Mutating a minibinder against a Tlde1 domain-containing protein

Target sequence: MRLIFSIQKQKLIITTPAWAAVLNATSGRDKCMNNSSEECLSQSWHGPIPIGEYFINPRELSDPNIFGDILRNFRPDSPGDWGSFRIRIHAKEDTETHGRDNFFLHGGSVEGSAGCIDVGGGLFGSQHLNNLLTAIRMSKHAIDLEVISE

Starting binder sequence: DEEKKKFKKEIKKYYEELEKLELSKFTRHILRRFFIYLKTTDSTVEQGKNSFKSFLKVLEELKND

Predicted structure:
């Protein structure tokens, strides 16, 4: 399984051995929201997640609403209640983070920190999000995440 | 196994045809990364075909950007 996030396109691309999908996603705050300029990427509290190579550890997935997620597999047309989830994003050694840390991939309507990837609601959101969470839970290895400008 | 090798050869030919299209830098990058992933992943031929089929839908959606 592999993830690619484009800051300017506002897309999270999901590739698995059996399927691929795209989710709408955002990173950054205020004037730096979805802004991959060098000025924004260096800002700890406003900049989006920096461009580079990252990974997530499936065992670090925090999903306090797991029963809601299971029920949505049976009712995929339930929009708007995605279940909150959070997983830490780890920078690989050669990724320039400008001394920044505490990056997370998270979902739901709760506003995250500027350096998080927030997977918000699209028309395909609940089904693709549930499939993403299932794929993360089933993964036995670290999942690569590439962050690109466009 | 021979079935997987044949499938991966077929996917490579299809990738070469897609590379001939006028694609944005973003779409071309996603296409290249998908092909690398599909070539290196351990999946059944049926899984790989389904992944590729759904990826074509992803490409269609990305053309709107």

The target is a Tlde1 domain-containing protein from Gammaproteobacteria. The site spans its strand residues I4, I13, T15, A20, V22 and I148, the charged R2, K9, K11 and E146, and a loop from T16 to W19. The 65-residue binder meets it mainly with helices 2 and 3.

All structures and binding effects here come from prediction, and none from laboratory measurement. Each mutant is built on the running best, initially the starting binder, and compared with it. Residues belong to the binder unless marked as the target's.

Q: If the K25E, E61A, L62K mutant were made, would it be predicted to lose grip on the target?

A: Yes, its predicted grip loosens greatly, and it cannot be placed with confidence. In the starting binder, helix 3 rests E61 on target V22 and L62 on target I13, while K25 in helix 2 has no steady partner. Shortening one side chain and putting a charge beside an isoleucine could both spoil this hydrophobic contact. The mutant is dropped.

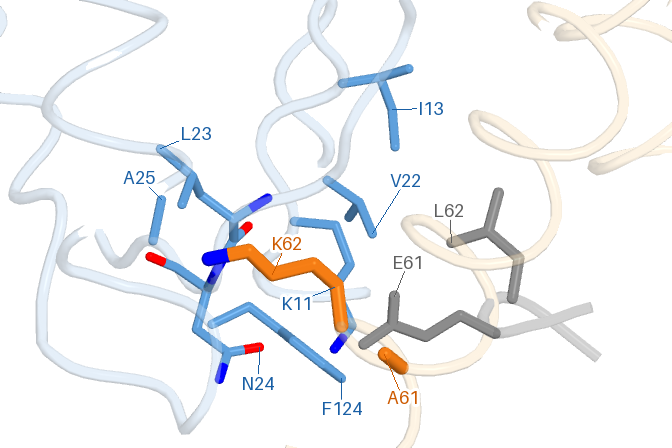
L62K and E61A, laid onto the earlier pose near target K11, I13 and V22, with old side chains gray, new ones orange and target residues blue. The close-ups each come from a single predicted structure, whose polar contacts are dashed; the text counts only contacts that most of the models share.

Q: True or false: the F34M, F55Y mutant is predicted to bind less tightly than the running best.

A: True, it is predicted to bind less tightly. F34 in helix 2 lies against target T15, a contact methionine does not hold. Y55 in helix 3 keeps target A20, reaches target T15 and W19, and hydrogen bonds to the backbone of target T16. However, Y37, S43 and Q47 let go of target R2, P17 and A18, respectively. The new contacts may come at the expense of the surrounding fit, and both phenylalanines stay.

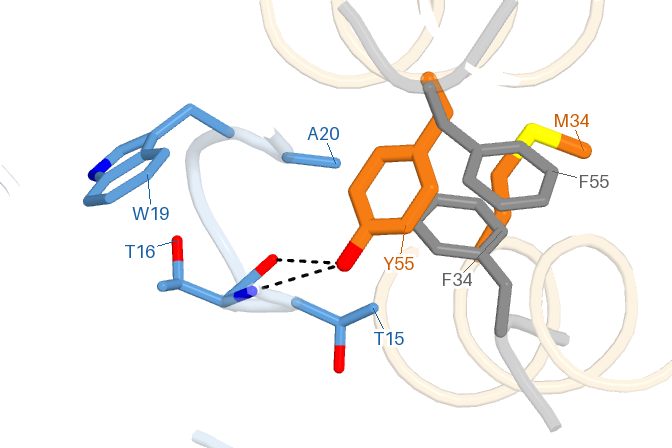
F55Y and F34M with target T15, T16, W19 and A20.

Q: How does the S51N, S54L pair alter the modelled interaction with the target?

A: The modelled interaction is greatly diminished, with no reliable pose. Both serines hold helix 3 close to the target's backbone: S51 hydrogen bonds to target T16 and A18, and S54 to target A20. Asparagine needs more room, and leucine has no hydroxyl to offer, so either could disturb this close approach. The serines remain.

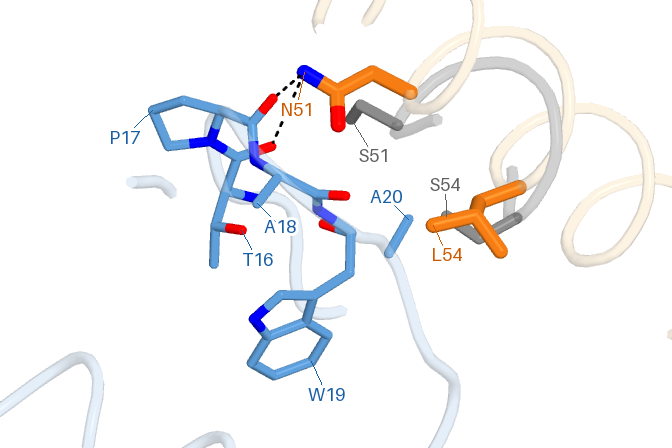
S51N and S54L beside the target stretch from T16 to A20.

Q: Is it true that H29Y with R33K would leave predicted binding unaffected?

A: No, predicted binding rises. In helix 2, Y29 keeps the histidine's hydrogen bond to target E146 and its contact with target I148, and now also packs against target E146. K33, like the arginine, touches target I4 and forms a salt bridge with target E146, still close to the like charge of target R2. The larger ring may cover this patch better, though the two mutations are not tested separately. This becomes the running best.

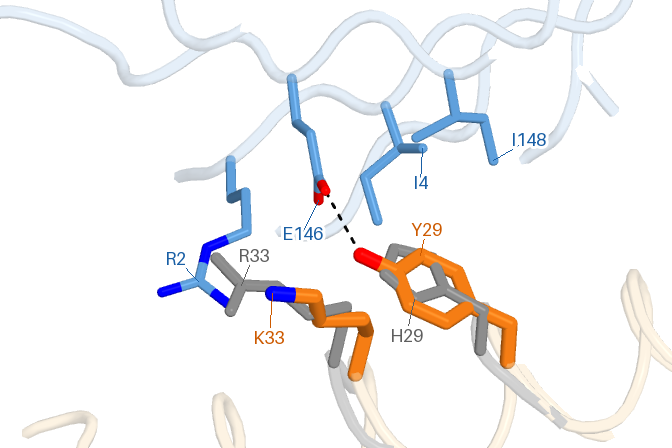
R33K and H29Y with target R2, I4, E146 and I148.

Q: Can F26V with V58T be regarded as beneficial for predicted engagement of the target?

A: No, the pair is predicted to be highly detrimental, and the binder's position becomes uncertain. F26 in helix 2 spans target S6, K9, I148 and E150, probably too broad a surface for valine. V58 in helix 3 sits on target A20, A21 and V22, where threonine would bring a hydroxyl among nonpolar side chains. Neither mutation is kept.

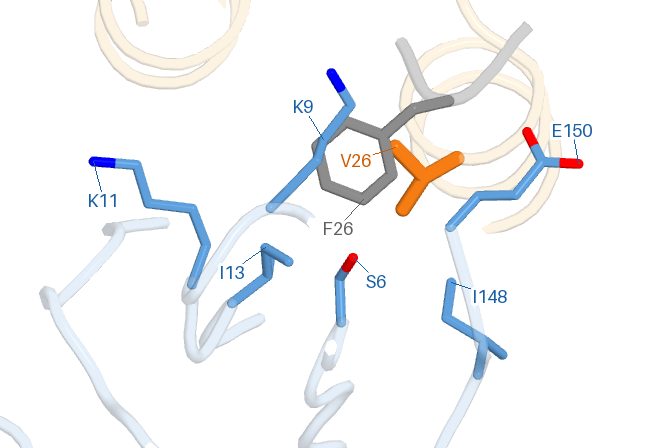
F26V with target S6, K9, I148 and E150.

Q: Do I30L, E61D and L62F together raise, lower or preserve predicted binding?

A: They lower predicted binding. I30 in helix 2 bridges target I4 and I13, whereas leucine touches only the latter. D61 still meets target V22, and F62 extends beyond target I13 to target K9 and K11. Meanwhile V58 loses target V22, and D65 loses its salt bridge to target K11. The bulky ring may displace its neighbors. The running best stands.

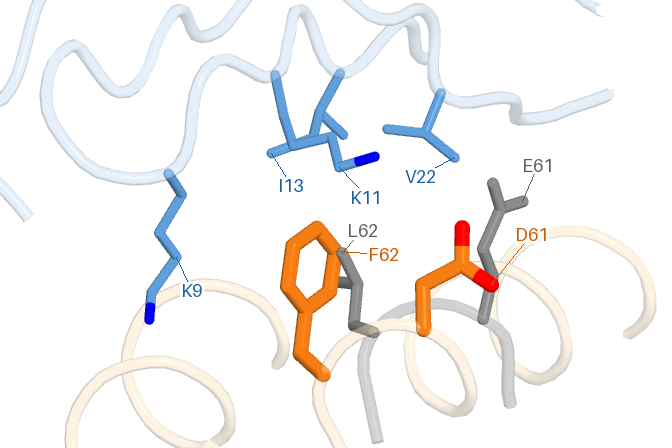
L62F and E61D with target K9, K11, I13 and V22.

Q: Would a mutant carrying Y29W and K33Q be expected to lose grip?

A: Yes, its expected grip is far looser. W29 adds contact with target I4 but lacks the tyrosine's hydrogen bond to target E146. Q33 hydrogen bonds to target R2 and removes the repulsion there, but gives up the salt bridge to target E146. Losing both polar links to that glutamate probably outweighs the gains, so Y29 and K33 stay.

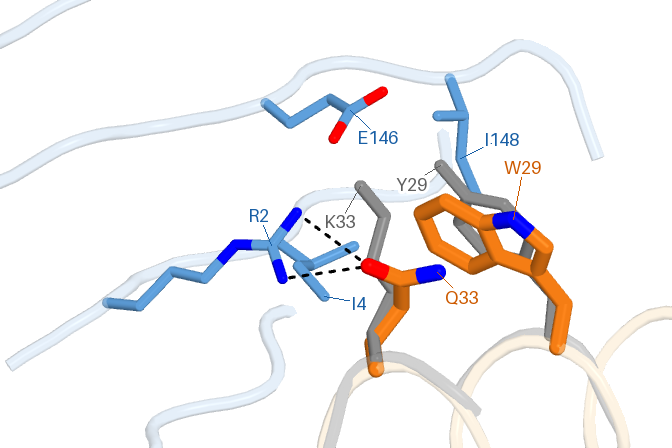
Y29W and K33Q with target R2, I4, E146 and I148.

Q: True or false: the Y37K, D65H mutant binds less tightly than the running best in the prediction.

A: True, predicted binding is much weaker, and no trustworthy pose emerges. Y37 in helix 2 hydrogen bonds to the backbone of target M1 and lies against target M1, R2, T15, T16 and P17. Lysine would replace that broad ring with a flexible chain and a positive charge near target R2. At the binder's end, histidine would give up the salt bridge from D65 to target K11. Both mutations are discarded.

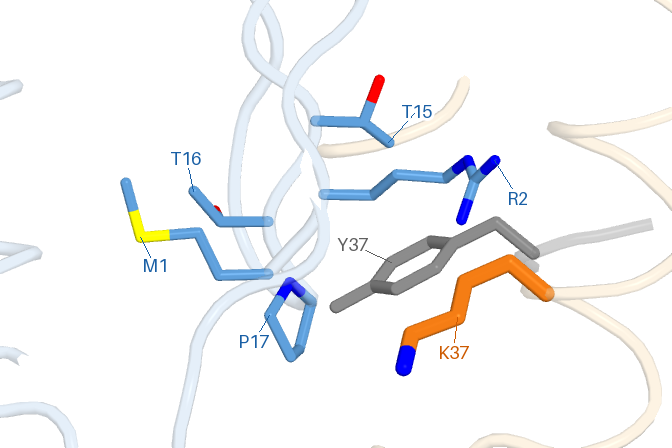
Y37K with target M1, R2, T15, T16 and P17.

Q: How do I11L, Q47E and D65L alter the predicted interaction?

A: The predicted interaction is enhanced. Position 11 in helix 1 has no steady target contact before or after, and E47 in helix 3 touches target A18 as the glutamine does. L65 exchanges the salt bridge for packing against target K9 and K11. Lysines have long hydrocarbon stems that can suit a leucine, although the gain cannot be assigned to this mutation alone. All three enter the running best.

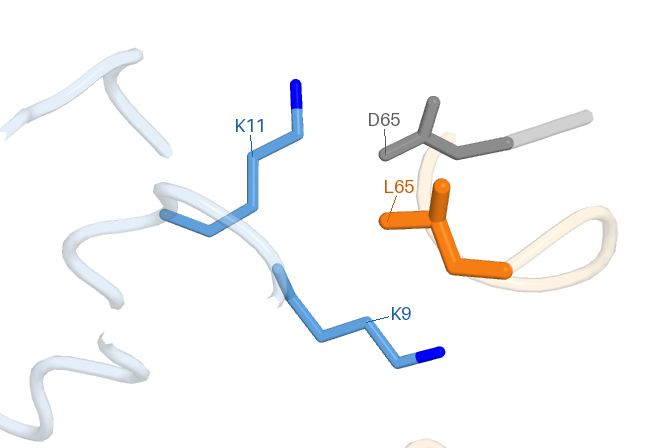
D65L with target K9 and K11.

Q: Is it true that Y37M with V58M would leave modelled binding unaffected?

A: No, modelled binding drops sharply, leaving the pose unresolved. Methionine at 37 is hydrophobic, but has neither the flat ring nor the hydroxyl that Y37 presents to the target around M1. At 58, it may be too long for the space over target A20, A21 and V22. The mutant is set aside.

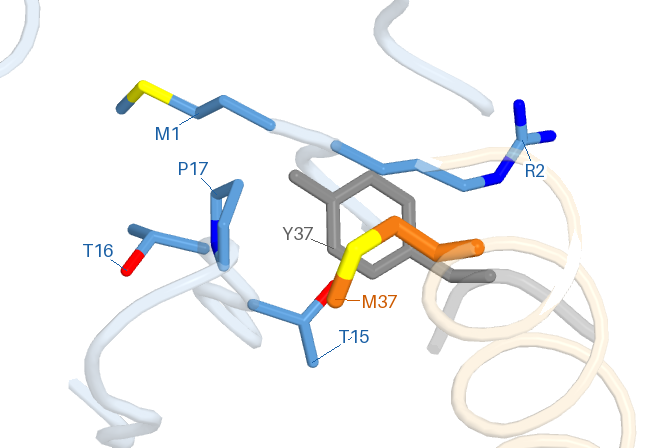
Y37M with target M1, R2, T15, T16 and P17.

Q: Can Y29R, I30L and S43R be regarded as beneficial for modelled engagement?

A: No, the set is strongly detrimental in the prediction. R29 touches target I148 but loses target E146, despite their opposite charges. L30 again misses target I4. In the loop between helices 2 and 3, R43 keeps the serine's contact with target P17 and adds a hydrogen bond to its backbone, apparently too little to compensate. Nothing is carried forward.

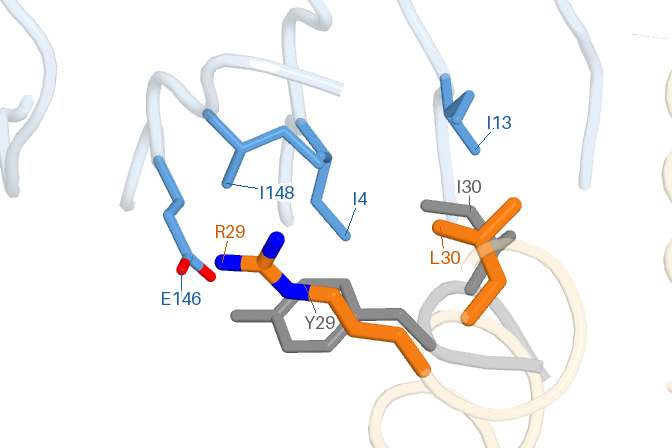
Y29R and I30L with target I4, I13, E146 and I148.

Q: Does L38M with L62I raise, lower or preserve predicted binding?

A: It raises predicted binding. L38 in helix 2 only grazes target P17, and methionine grazes target T16 as well. I62 just brushes target I13 and V22, giving up the leucine's firmer contact, while V58 now packs against target I13. Helix 3 may settle a little differently, but these contacts do not clearly explain the gain. This is the new running best.

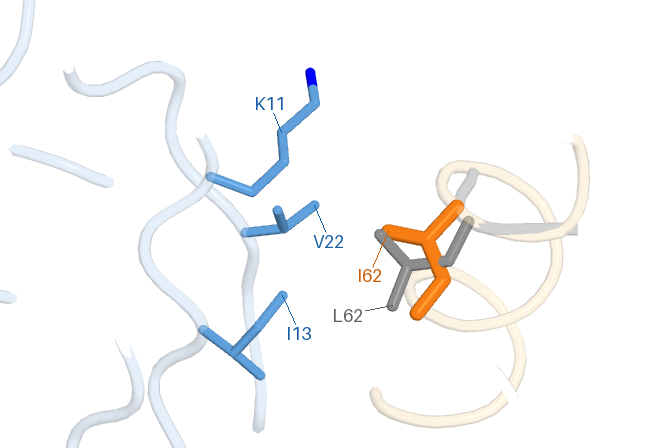
L62I with target K11, I13 and V22.

Q: If K39Q and S54T were introduced, would the binder be predicted to lose grip?

A: No, its predicted grip stays about the same. Position 39 in helix 2 has no steady partner with either side chain. T54 retains the hydrogen bond to the backbone of target A20 but loses the packing there, while N50 gains a hydrogen bond to the backbone of target A18. These shifts may cancel, and the running best is unchanged.

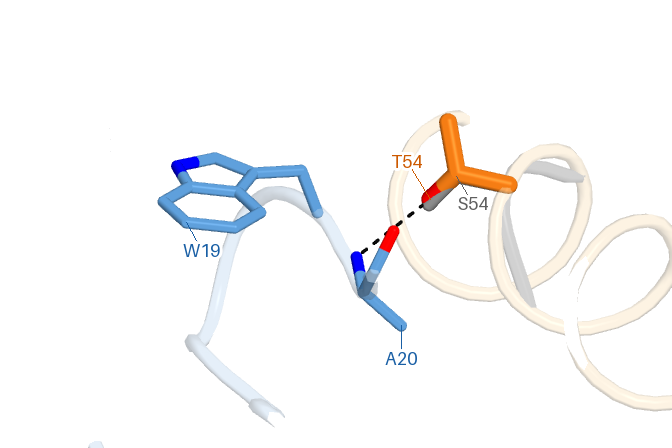
S54T with target W19 and A20.

Q: True or false: the K13R, S54T mutant is expected to bind less tightly than the running best.

A: False; expected binding is roughly equal. Neither lysine nor arginine at 13, in helix 1, holds a target contact. T54 and N50 form the same backbone hydrogen bonds as in the previous mutant, and T41 now touches target P17 without evident benefit. The mutant is not adopted.

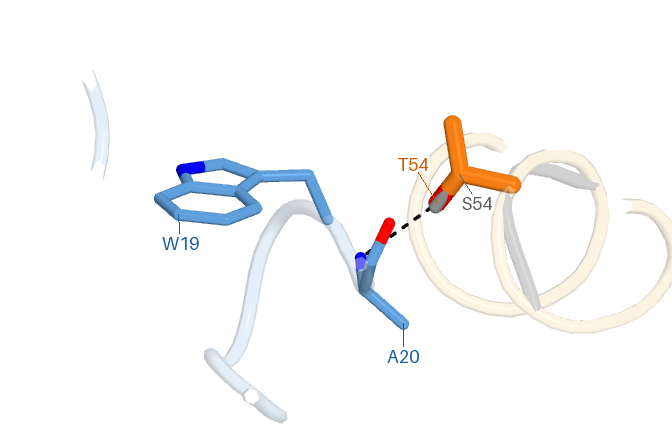
S54T beside target W19 and A20.

Q: How does K49E with S54T alter the computed interaction?

A: It leaves the computed interaction essentially unaltered. Position 49 in helix 3 makes no steady target contact, which may be why reversing its charge matters little. T54 again bonds to the backbone of target A20, suggesting that a small hydroxyl-bearing residue suffices here. K49 and S54 are retained.

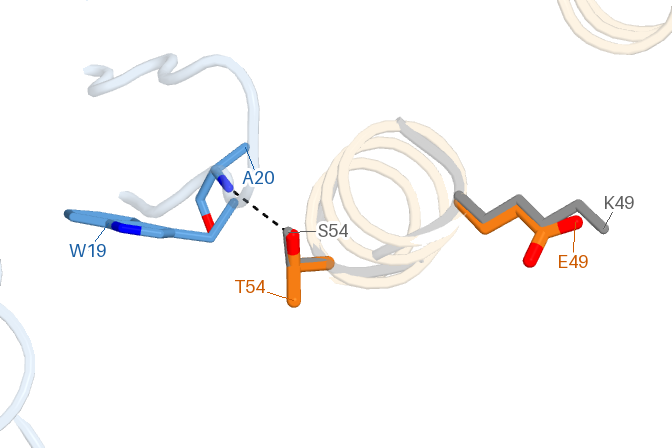
S54T and K49E, shown with target W19 and A20.

Q: Is it true that E47K, V58I and I62Y would leave predicted binding unaffected?

A: No, predicted binding falls steeply, and the mutant has no dependable placement. E47K reverses a charge beside target A18. V58 already fits against target I13, A20, A21 and V22, so enlarging both it and nearby I62 could crowd helix 3 away from the surface. The running best holds.

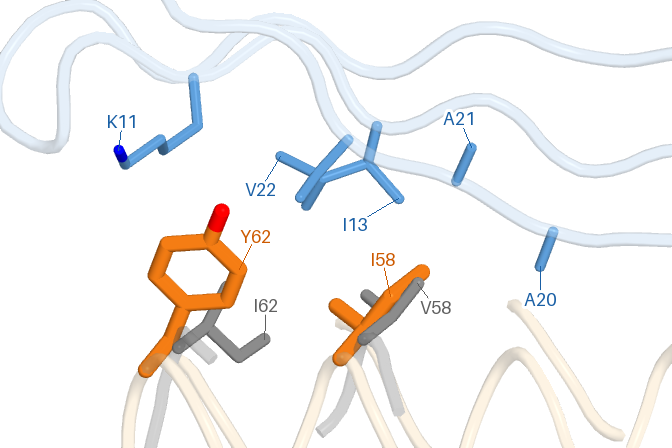
V58I and I62Y with target K11, I13, A20, A21 and V22.

Q: Can Y29V with V58F be regarded as beneficial for predicted engagement?

A: No, it is predicted to be very detrimental, and the pose is in doubt. Valine at 29 cannot supply the tyrosine's hydrogen bond to target E146. Phenylalanine at 58 probably overfills the space that valine occupies by target I13 and V22. Neither is adopted.

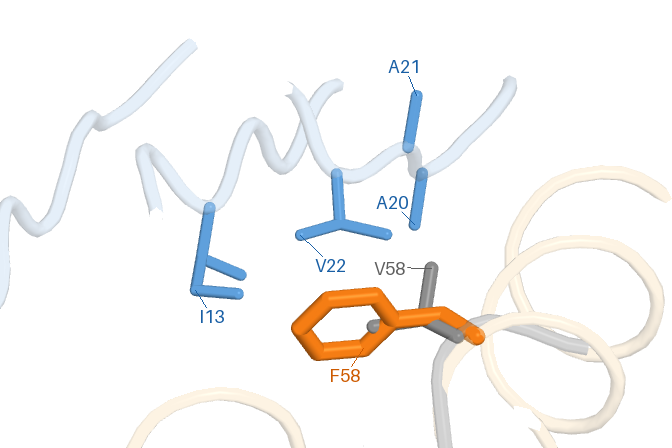
V58F laid onto the earlier pose, with target I13, A20, A21 and V22.

The best design overall carries I11L, H29Y, R33K, L38M, Q47E, L62I and D65L. It is predicted to bind far better than the starting binder, with a confidently modelled interface.

Final binder sequence: DEEKKKFKKELKKYYEELEKLELSKFTRYILRKFFIYMKTTDSTVEEGKNSFKSFLKVLEEIKNL

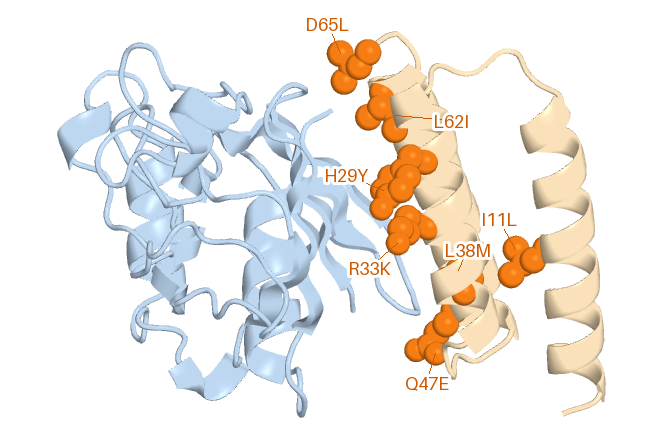
The whole final complex, with the target pale blue, the binder pale orange and side chains that differ from the start as orange spheres.

What does this target want? Every mutant changes several residues, so preferences at single positions are inferences. On helix 2, the predictions favor broad aromatic rings at F26 and Y37, F34 against target T15, and I30 bridging target I4 and I13. Target E146 is best served by a hydrogen bond from Y29 and a salt bridge from K33.

On helix 3, the predictions favor small, close-fitting residues: serine at 51 and serine or threonine at 54 against the target's backbone, and valine at 58 on its hydrophobic strands. F55 beside target A20, isoleucine at 62 and a terminal leucine against target K9 and K11 complete the surface.

The predictions argue against removing the rings at 26 and 37, breaking the links to target E146, enlarging position 58 or making it polar, and placing a charge or an aromatic ring at 62. Additional contacts do not guarantee better predicted binding when established ones are lost.